# Engineering a nanobody against a bacterial glycosyltransferase

The target was a bacterial glycosyltransferase, or possibly one domain of it. Its site consisted largely of loops, with parts of neighboring helices and strands, and mixed nonpolar side chains with charged ones.

Target sequence: METAFAWLAVGRFVVSKDYANMLQAFSRVAPERNEGCLVIAGDGPLRPSMEQLASDLGVTERVKFLGTRRDIPALMDAADAYVMSSAWEGLPMVLLEAAASGLPIVATDVGGNSEVVIDGKTGFLVPPKDPDALAQAMLRLMGLPPEERRRMGAVARQHIEANYSLDRVVDQWEALYTELLERNGIRPRRMAFRGRRE

Starting nanobody (VHH) sequence: QVQLQESGGGLEQPGGSLRLSCATSGVISSFKEVGWYRQAPGKQRELVATFYRETTIVYADFVEGRFTISRDNAKNTVYLQMNGLRPEDTAVYYCHADLNDNDYSDDGDYWGQGTQVTVSS

The predicted pose of the binder on its target:
């Protein structure tokens, strides 16, 4: 019996994240790889229409809409790969955190995503608004030997640690961030917060 | 808190026009997204048109060039010019703002009370 393969996405259901692209892509992945599931953490104005789209595409049983979660690191530790379908991005903190968690990533090549994902080494980059390309990259990743996927994730983590160290943190939050690391003693090299804001 | 107030809805004939306005209490040039959604009875709320940042405009496919979103930053107001109205455009139209760049947050969405647009059959 093959184990489940969990794709994780984290983000708000807004226009820029283009979850329709992701769901259309996954509708092409699911028939080819019956062990695959898609887990989406987040909420937003487009969530109900995306749940309807999943139903229309016939993938409701394979897609889990979790709503907003506070345990994103645990979800990343449990997932097998990360997927991002965005039409537009700056440099999304969540993509940095997925790479720092050792997840291989399939992402659209928009904004700063190519600074995080090294195509062919840490995952795959695809054009935005192209569900076929996204699906093929997802299938390609799932078709790799598990050892190769783990190696891609390890390279992803090394890349982020080399390029996004604590010396990039400035001002008031640097002091708070350092205090939290010292008090908890966990993940001292994973300096990116999950983007909490007041 | 951002407050959004729509106006300009009403009853119109097929092929007619309406102009919706959304006055905001915030500085709309700083919003990540600001625009319009609609909800017909028994249907889910759906995007009509929105600005993403200051320069990118997104329209739903069903708009088919009939609606135009615009904004006046000095008045912090967003408009939806609706031409070529059809009975299926009948819905409550909501102004929406998203101030939030945080992928982990469940807040930052603000909605108006809605304005009814009715297009006779």
């Amino acid at each position: 019996m093959e184990t489940a393969f969990a794709w994780l996405a984290v983000g708000r259901f807004v226009v820029s994240k283009d979850y329709a692209n992701m769901l259309q892509a996954f509708s092409r992945v699911a028939p080819e790889r019956n062990e695959g599931c898609l887990v989406i953490a987040g909420d937003g104005p487009l969530r109900p229409s995306m749940e309807q789209l999943a139903s229309d595409l016939g993938v409701t049983e394979r897609v889990k809409f979790l709503g907003t979660r506070r345990d994103i690191p645990a979800l990343m530790d449990a997932a097998d790969a990360y997927v991002m379908s965005s039409a537009w991005e700056g440099l999304p903190m969540v993509l940095l955190e997925a790479a720092a968690s050792g997840l291989p990533i399939v992402a659209t090549d928009v904004g700063g995503n190519s600074e995080v994902v090294i195509d062919g080494k840490t995952g795959f980059l695809v054009p935005p608004k192209d569900p076929d390309a996204l699906a093929q990259a997802m299938l390609r990743l799932m078709g790799l030997p598990p050892e190769e996927r783990r190696r891609m994730g390890a390279v992803a983590r090394q890349h982020i640690e080399a390029n996004y160290s604590l010396d990039r943190v400035v001002d008031q939050w640097e002091a708070l961030y350092t205090e939290l690391l010292e008090r908890n003693g966990i993940r001292p090299r994973r300096m990116a917060f999950r983007g909490r804001r007041e | 808190q951002v407050q959004l107030q729509e106006s300009g809805g009403g009853l119109e004939q097929p092929g007619g026009s309406l102009r919706l306005s959304c006055a905001t209490s915030g500085v709309i040039s700083s919003f990540k997204e600001v625009g319009w959604y609609r909800q017909a009875p028994g249907k889910q709320r759906e995007l009509v048109a929105t600005f993403y940042r200051e320069t990118t405009i997104v329209y739903a496919d069903f708009v088919e060039g009939r609606f135009t979103i615009s904004r006046d930053n000095a008045k912090n107001t967003v408009y939806l010019q609706m031409n070529g109205l059809r009975p299926e455009d009948t819905a409550v139209y909501y102004c929406h703002a998203d101030l939030n760049d945080n992928d982990y947050s469940d807040d930052g969405d603000y909605w108006g009370q809605g304005t009814q647009v009715t297009v006779s059959s």

All structures and outcomes were computed rather than measured, so every binding effect is a prediction. Numbering runs sequentially along each chain, not by an antibody scheme. Each variant was built on and compared with the template, the best design up to that point. All mutations were in the binder, and target residues are always identified as such.

## CDR1 and CDR3 around target Arg12 and Val15

The p.Glu33Arg, p.Asp107Asn variant was predicted to bind less well. In the template, CDR1 Glu33 had only grazed target Val14, Val15 and Ser16, and CDR3 Asp107 had grazed target Arg12. The variant could not be placed reliably on the target. Removing acidic groups near an arginine may have been unfavorable, but the mutations could not be judged separately.

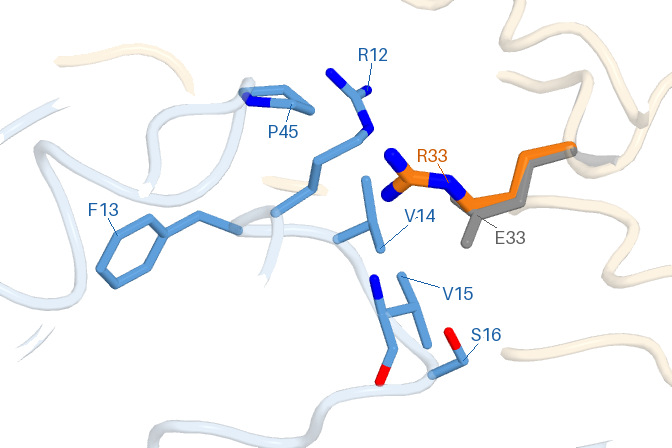
The p.Glu33Arg variant is overlaid on the earlier pose near target Val14, Val15 and Ser16, with the old side chain gray, the new one orange and target residues blue. Here and below, any dashes link polar atoms that lie close in one sampled model; the discussion ignores those that don't recur across predictions.

Variant p.Lys32Asn, p.Ser105Thr was classed as affinity-enhancing in the model and became the template. Neither position, in CDR1 and CDR3 respectively, made more than marginal contact before or after. However, Glu33 now lay against target Val15 and hydrogen-bonded to its backbone, and Asp98 reached target Val14, although Tyr104 left target Val10. The benefit may therefore have come indirectly, through neighboring residues.

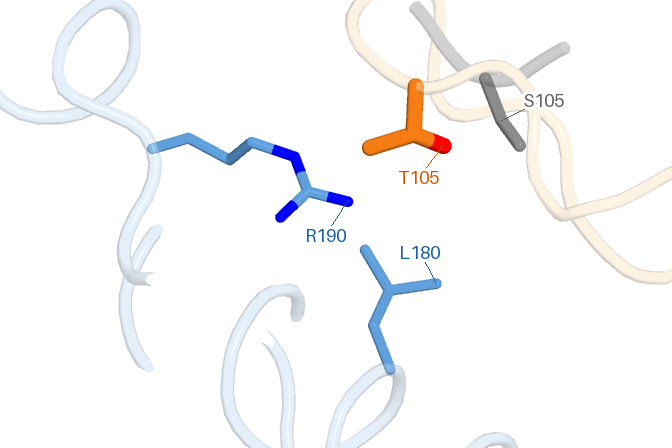
The p.Ser105Thr mutation is shown with target Leu180 and Arg190.

If tested, p.Asp106Phe, p.Asp109Glu would be expected to fall behind the template. In CDR3, Phe106 spread over target Arg12, Gly42, Asp43, Gly44 and Thr68, where the aspartate had hardly made contact. Glu109, however, lost the salt bridge to target Arg12 despite keeping the charge. The binder also moved, costing Glu33 its contacts with target Val15 and the Ser16 backbone. The added surface apparently did not repay these losses.

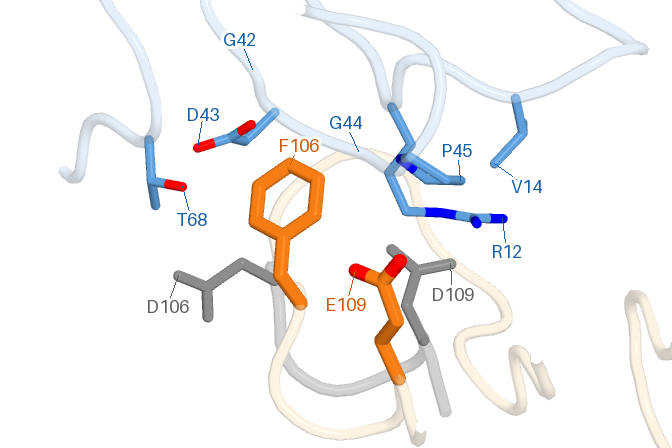
The p.Asp106Phe and p.Asp109Glu mutations are shown with target Arg12, Gly44, Pro45 and Thr68.

The p.Ser30Ala, p.Asp98Glu, p.Asn100His variant was predicted to bind far less well. Ser30 in CDR1 had no stable contact, but in CDR3 Asp98 had formed a salt bridge with target Arg12, and the Asn100 backbone had hydrogen-bonded to the same residue. No dependable complex emerged. Larger side chains may have disturbed this closely spaced arrangement.

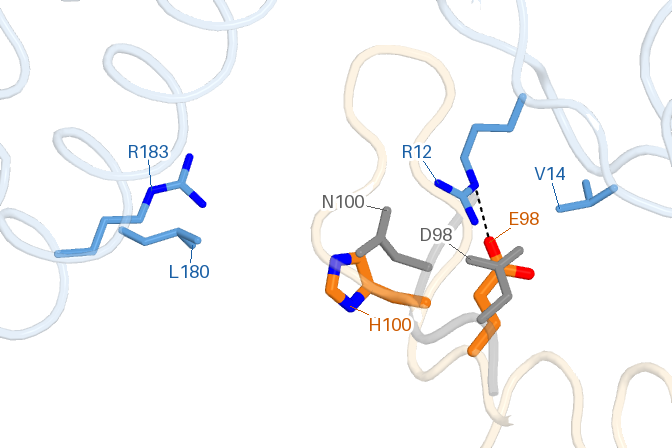
The p.Asn100His and p.Asp98Glu mutations are shown with target Arg12 and Val14.

Variant p.Glu33Ser, p.Tyr104Arg was computed to be strongly affinity-lowering. Glu33 had hydrogen-bonded to the backbone of target Val15 and Ser16, while CDR3 Tyr104 had rested against target Ile72 and Val94 and hydrogen-bonded to target Glu97. The new binding mode was uncertain. Serine may have been too short to replace glutamate, and arginine poorly suited to a largely nonpolar patch.

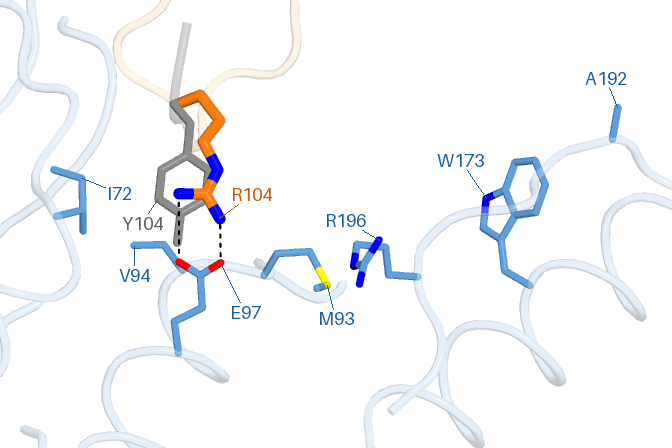
The p.Tyr104Arg mutation is shown with target Ile72, Val94 and Glu97.

In a test, p.Glu33Ile, p.Leu99Tyr would be expected to trail the template by a wide margin. Again, no trustworthy placement resulted. Leu99 in CDR3 had made no lasting contact, so suspicion fell on position 33, where isoleucine could offer nonpolar surface but no side-chain hydrogen bonds. An effect of Tyr99 on loop shape remained possible.

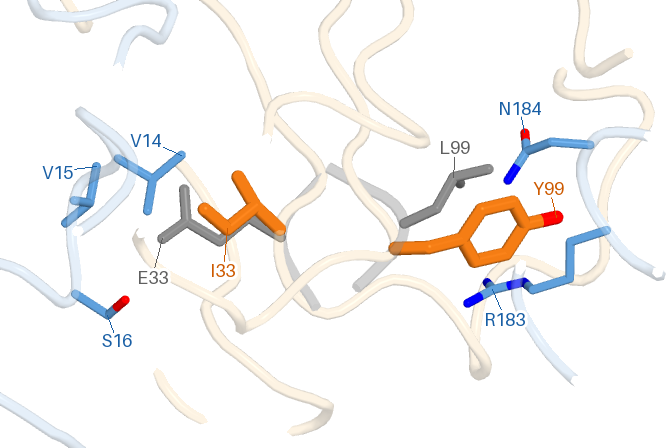
The p.Glu33Ile, p.Leu99Tyr variant is overlaid on the earlier pose near target Val14, Val15 and Ser16.

## CDR2 at target Trp88 and CDR3 at target Ile72

The p.Tyr52Glu, p.Asn100Thr, p.Tyr110Leu variant probably bound more weakly, according to the model. CDR2 Tyr52 had spanned target Ser16 and Trp88, whereas glutamate met only the tryptophan. Thr100 lay against target Arg12 without the former backbone hydrogen bond, and position 110 stayed out of contact. Glu33 and Thr50 also lost their packing against target Val15, suggesting a looser fit along that stretch.

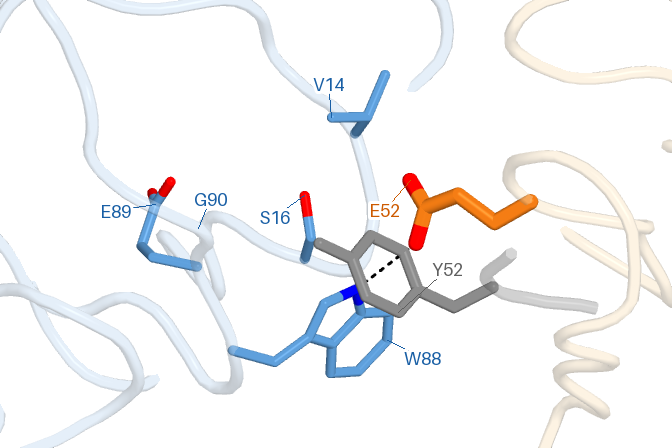
The p.Tyr52Glu mutation is shown with target Ser16, Trp88 and Glu89.

Variant p.Tyr104Val, p.Asp107His was predicted to be roughly affinity-preserving, and the template was retained. Valine kept target Ile72 but exchanged target Val94 and Glu97 for Val10 and Gly11, while position 107 remained disengaged. As the binder shifted, Asp109 gained packing against target Arg12, but Asp103 lost its salt bridge to target Lys17. Gains and losses seemed to cancel.

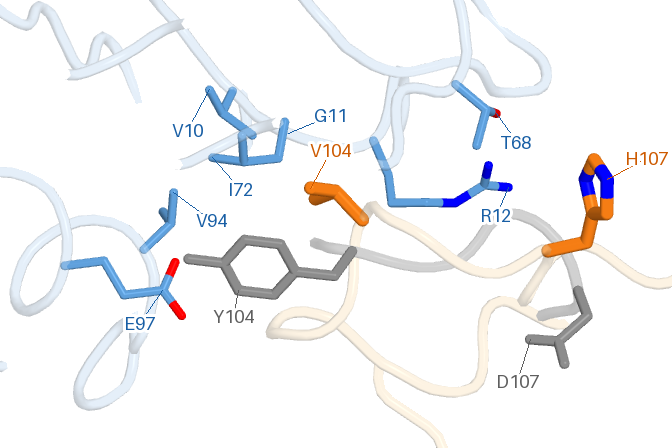
The p.Tyr104Val and p.Asp107His mutations are shown with target Val10, Gly11, Ile72 and Val94.

If tested, p.Ile28Leu, p.Thr56Arg, p.Val58Thr would be expected to surpass the template, and all three mutations were carried forward. Position 28 in CDR1 stayed clear of the target. In CDR2, Arg56 maintained contact with target Trp88, while Thr58 kept target Val15 but left Trp88. Elsewhere, Asp106 gained a salt bridge to target Arg70, although Asp101 approached the like-charged target Glu89. Arginine can stack favorably against tryptophan, but its contribution was not isolated.

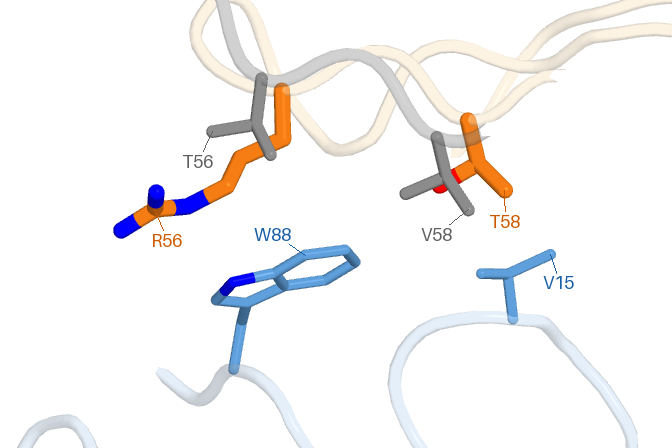
The p.Val58Thr and p.Thr56Arg mutations are shown with target Val15 and Trp88.

The p.Glu33Asn, p.Tyr104Pro variant was predicted to bind much more weakly, and its position on the target was unresolved. Glu33 had by then been hydrogen-bonding to the side chain of target Ser16 as well as the nearby backbone, and Tyr104 had covered target Val10, Ile72, Val94 and Glu97. Asparagine lacked glutamate's reach and charge, while proline may have distorted CDR3.

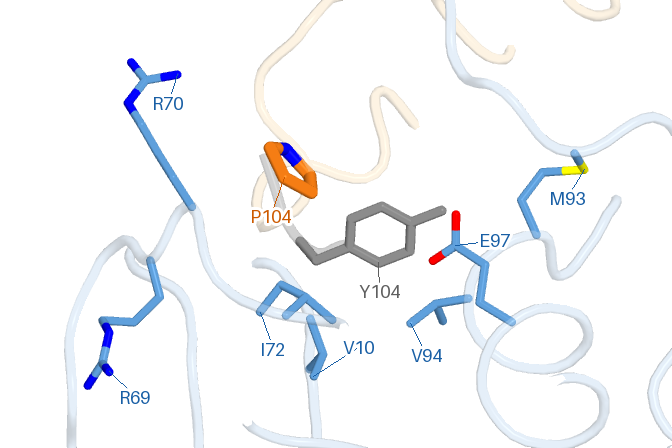
The p.Tyr104Pro mutation is shown with target Val10, Ile72, Val94 and Glu97.

Variant p.Asn32Val, p.Arg56Val was modeled as affinity-lowering. Val32 lost a faint contact with target Ser16, Val56 still met target Trp88, and the potentially repulsive approach of Asp101 to target Glu89 disappeared. These contacts did not explain the decline, although it was consistent with arginine being the better partner for tryptophan.

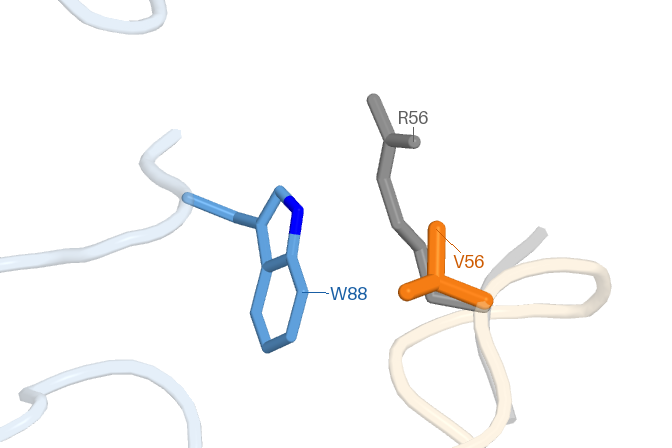
The p.Arg56Val mutation is shown with target Trp88.

## The target segment from Val10 to Lys17

In a test, p.Glu33Lys, p.Asn100Gln would be expected to finish far behind the template. No credible complex was obtained. Asn100 had only brushed target Arg12, which made position 33 the likelier cause. Lysine, a hydrogen-bond donor, could not stand in for a carboxylate accepting bonds from target Val15 and Ser16.

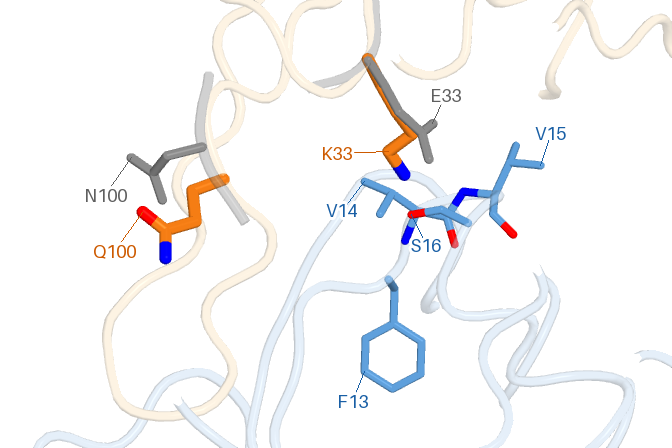
The p.Glu33Lys, p.Asn100Gln variant is overlaid on the earlier pose near target Val14, Val15 and Ser16.

The p.Tyr52His, p.Asp98Ser, p.Asp106Trp variant was likely to bind less well, as modeled. His52 kept target Trp88 and traded target Ser16 for Val15. Ser98 forfeited the salt bridge to target Arg12, and Trp106 gave up the one to target Arg70 for contact with target Thr68. Glu33 also lost its backbone partners. Neutral side chains seemed poor substitutes for acids facing arginines.

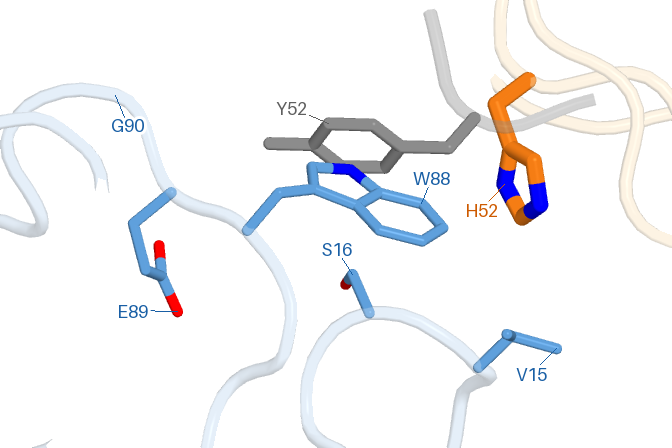
The p.Tyr52His mutation is shown with target Val15, Ser16 and Trp88.

Variant p.Tyr52Asn, p.Tyr104Phe, p.Asp109Glu was predicted to be markedly affinity-lowering. Phe104 retained most of tyrosine's neighbors, exchanging target Glu97 for Leu176. However, Asn52 lost target Ser16, Glu109 again failed to pair with target Arg12, and Glu33 lost its hydrogen bonds to the target backbone. New contacts from Asn100 to target Arg12 and from Asp106 to target Thr68 evidently did not compensate.

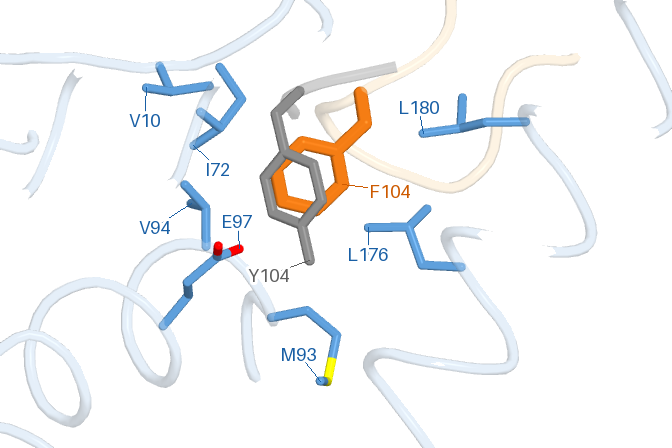
The p.Tyr104Phe mutation is shown with target Val10, Ile72, Val94 and Leu176.

If tested, p.Asn32Glu, p.Gly108Lys would be expected to lag far behind the template. Glu32 lost a slight contact with target Ser16, and CDR3 position 108 skimmed target Arg12 both before and after. Nevertheless, Glu33 came away from target Val15 and the Ser16 backbone. An adjacent acid may have displaced it, or lysine may have altered a loop that relied on glycine's flexibility.

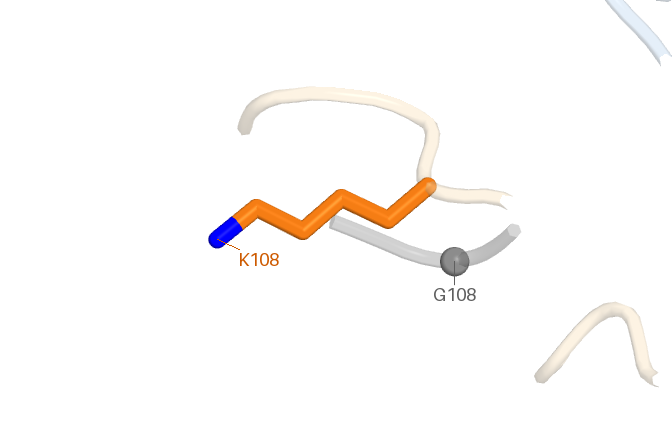
The p.Gly108Lys mutation is shown with the old binder overlaid on the new pose and no target residue close enough to be drawn.

The p.Asn100Asp, p.Tyr104Val variant was predicted to bind better and became the template. Asp100, like the asparagine, only brushed target Arg12. Val104 left target Val94 and Glu97, kept Val10 and Ile72, added Gly11, Ala41 and Gly42, and formed a main-chain hydrogen bond with target Arg69. Asp101 gained hydrogen bonds to the target's Arg12 backbone and Ser16, along with contact with target Lys17. The smaller side chain may have let CDR3 settle closer. Because the same valine had been neutral in an earlier combination, any benefit appeared to depend on context.

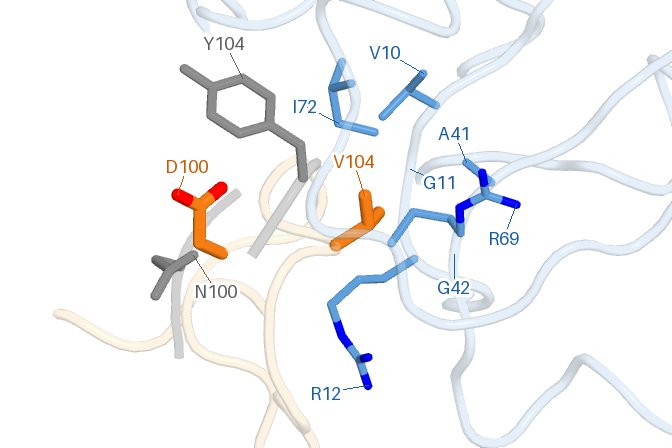
The p.Tyr104Val and p.Asn100Asp mutations are shown with target Val10, Gly11, Ala41, Gly42, Arg69 and Ile72.

## The interface as a whole

This last variant was the best overall, with a confidently modeled interface and far better predicted binding than the starting nanobody. It carried p.Ile28Leu, p.Lys32Asn, p.Thr56Arg, p.Val58Thr, p.Asn100Asp, p.Tyr104Val and p.Ser105Thr.

Final sequence: QVQLQESGGGLEQPGGSLRLSCATSGVLSSFNEVGWYRQAPGKQRELVATFYRETRITYADFVEGRFTISRDNAKNTVYLQMNGLRPEDTAVYYCHADLDDNDVTDDGDYWGQGTQVTVSS

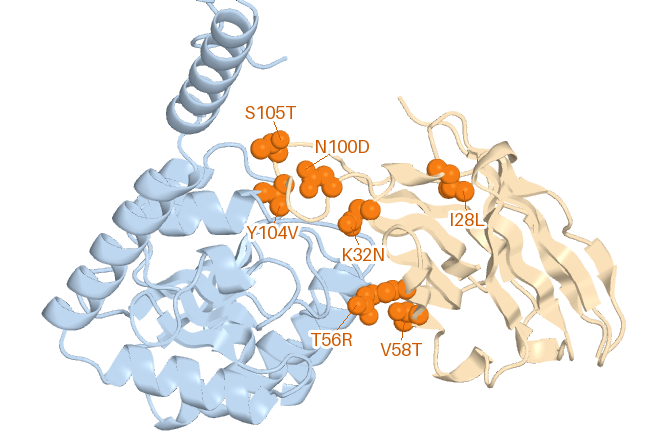
The final complex is shown with the target pale blue, the binder pale orange and side chains that differ from the start as orange spheres.

The predictions favored a binder that presented acidic groups to the target segment from Arg12 to Ser16. Glu33 hydrogen-bonded to target Val15 and Ser16, and every variant replacing it lacked a reliable placement, although each carried a second mutation. Asp98 and Asp109 paired with target Arg12, and variants with glutamate at either position fared worse, suggesting that length mattered as well as charge.

Around these polar contacts, the models favored aromatic Tyr52 and long, cationic Arg56 against target Trp88, and compact, nonpolar Val104 between target Val10 and Ile72. Leu47, Thr50 and Thr58 covered target Val15, while framework Tyr37 and Trp111, never varied, covered target Pro45. The changes to avoid, on these predictions, were replacing Glu33, lengthening or neutralizing the aspartates facing target Arg12, shrinking Tyr52, and adding bulky aromatics at position 106 at the expense of salt bridges.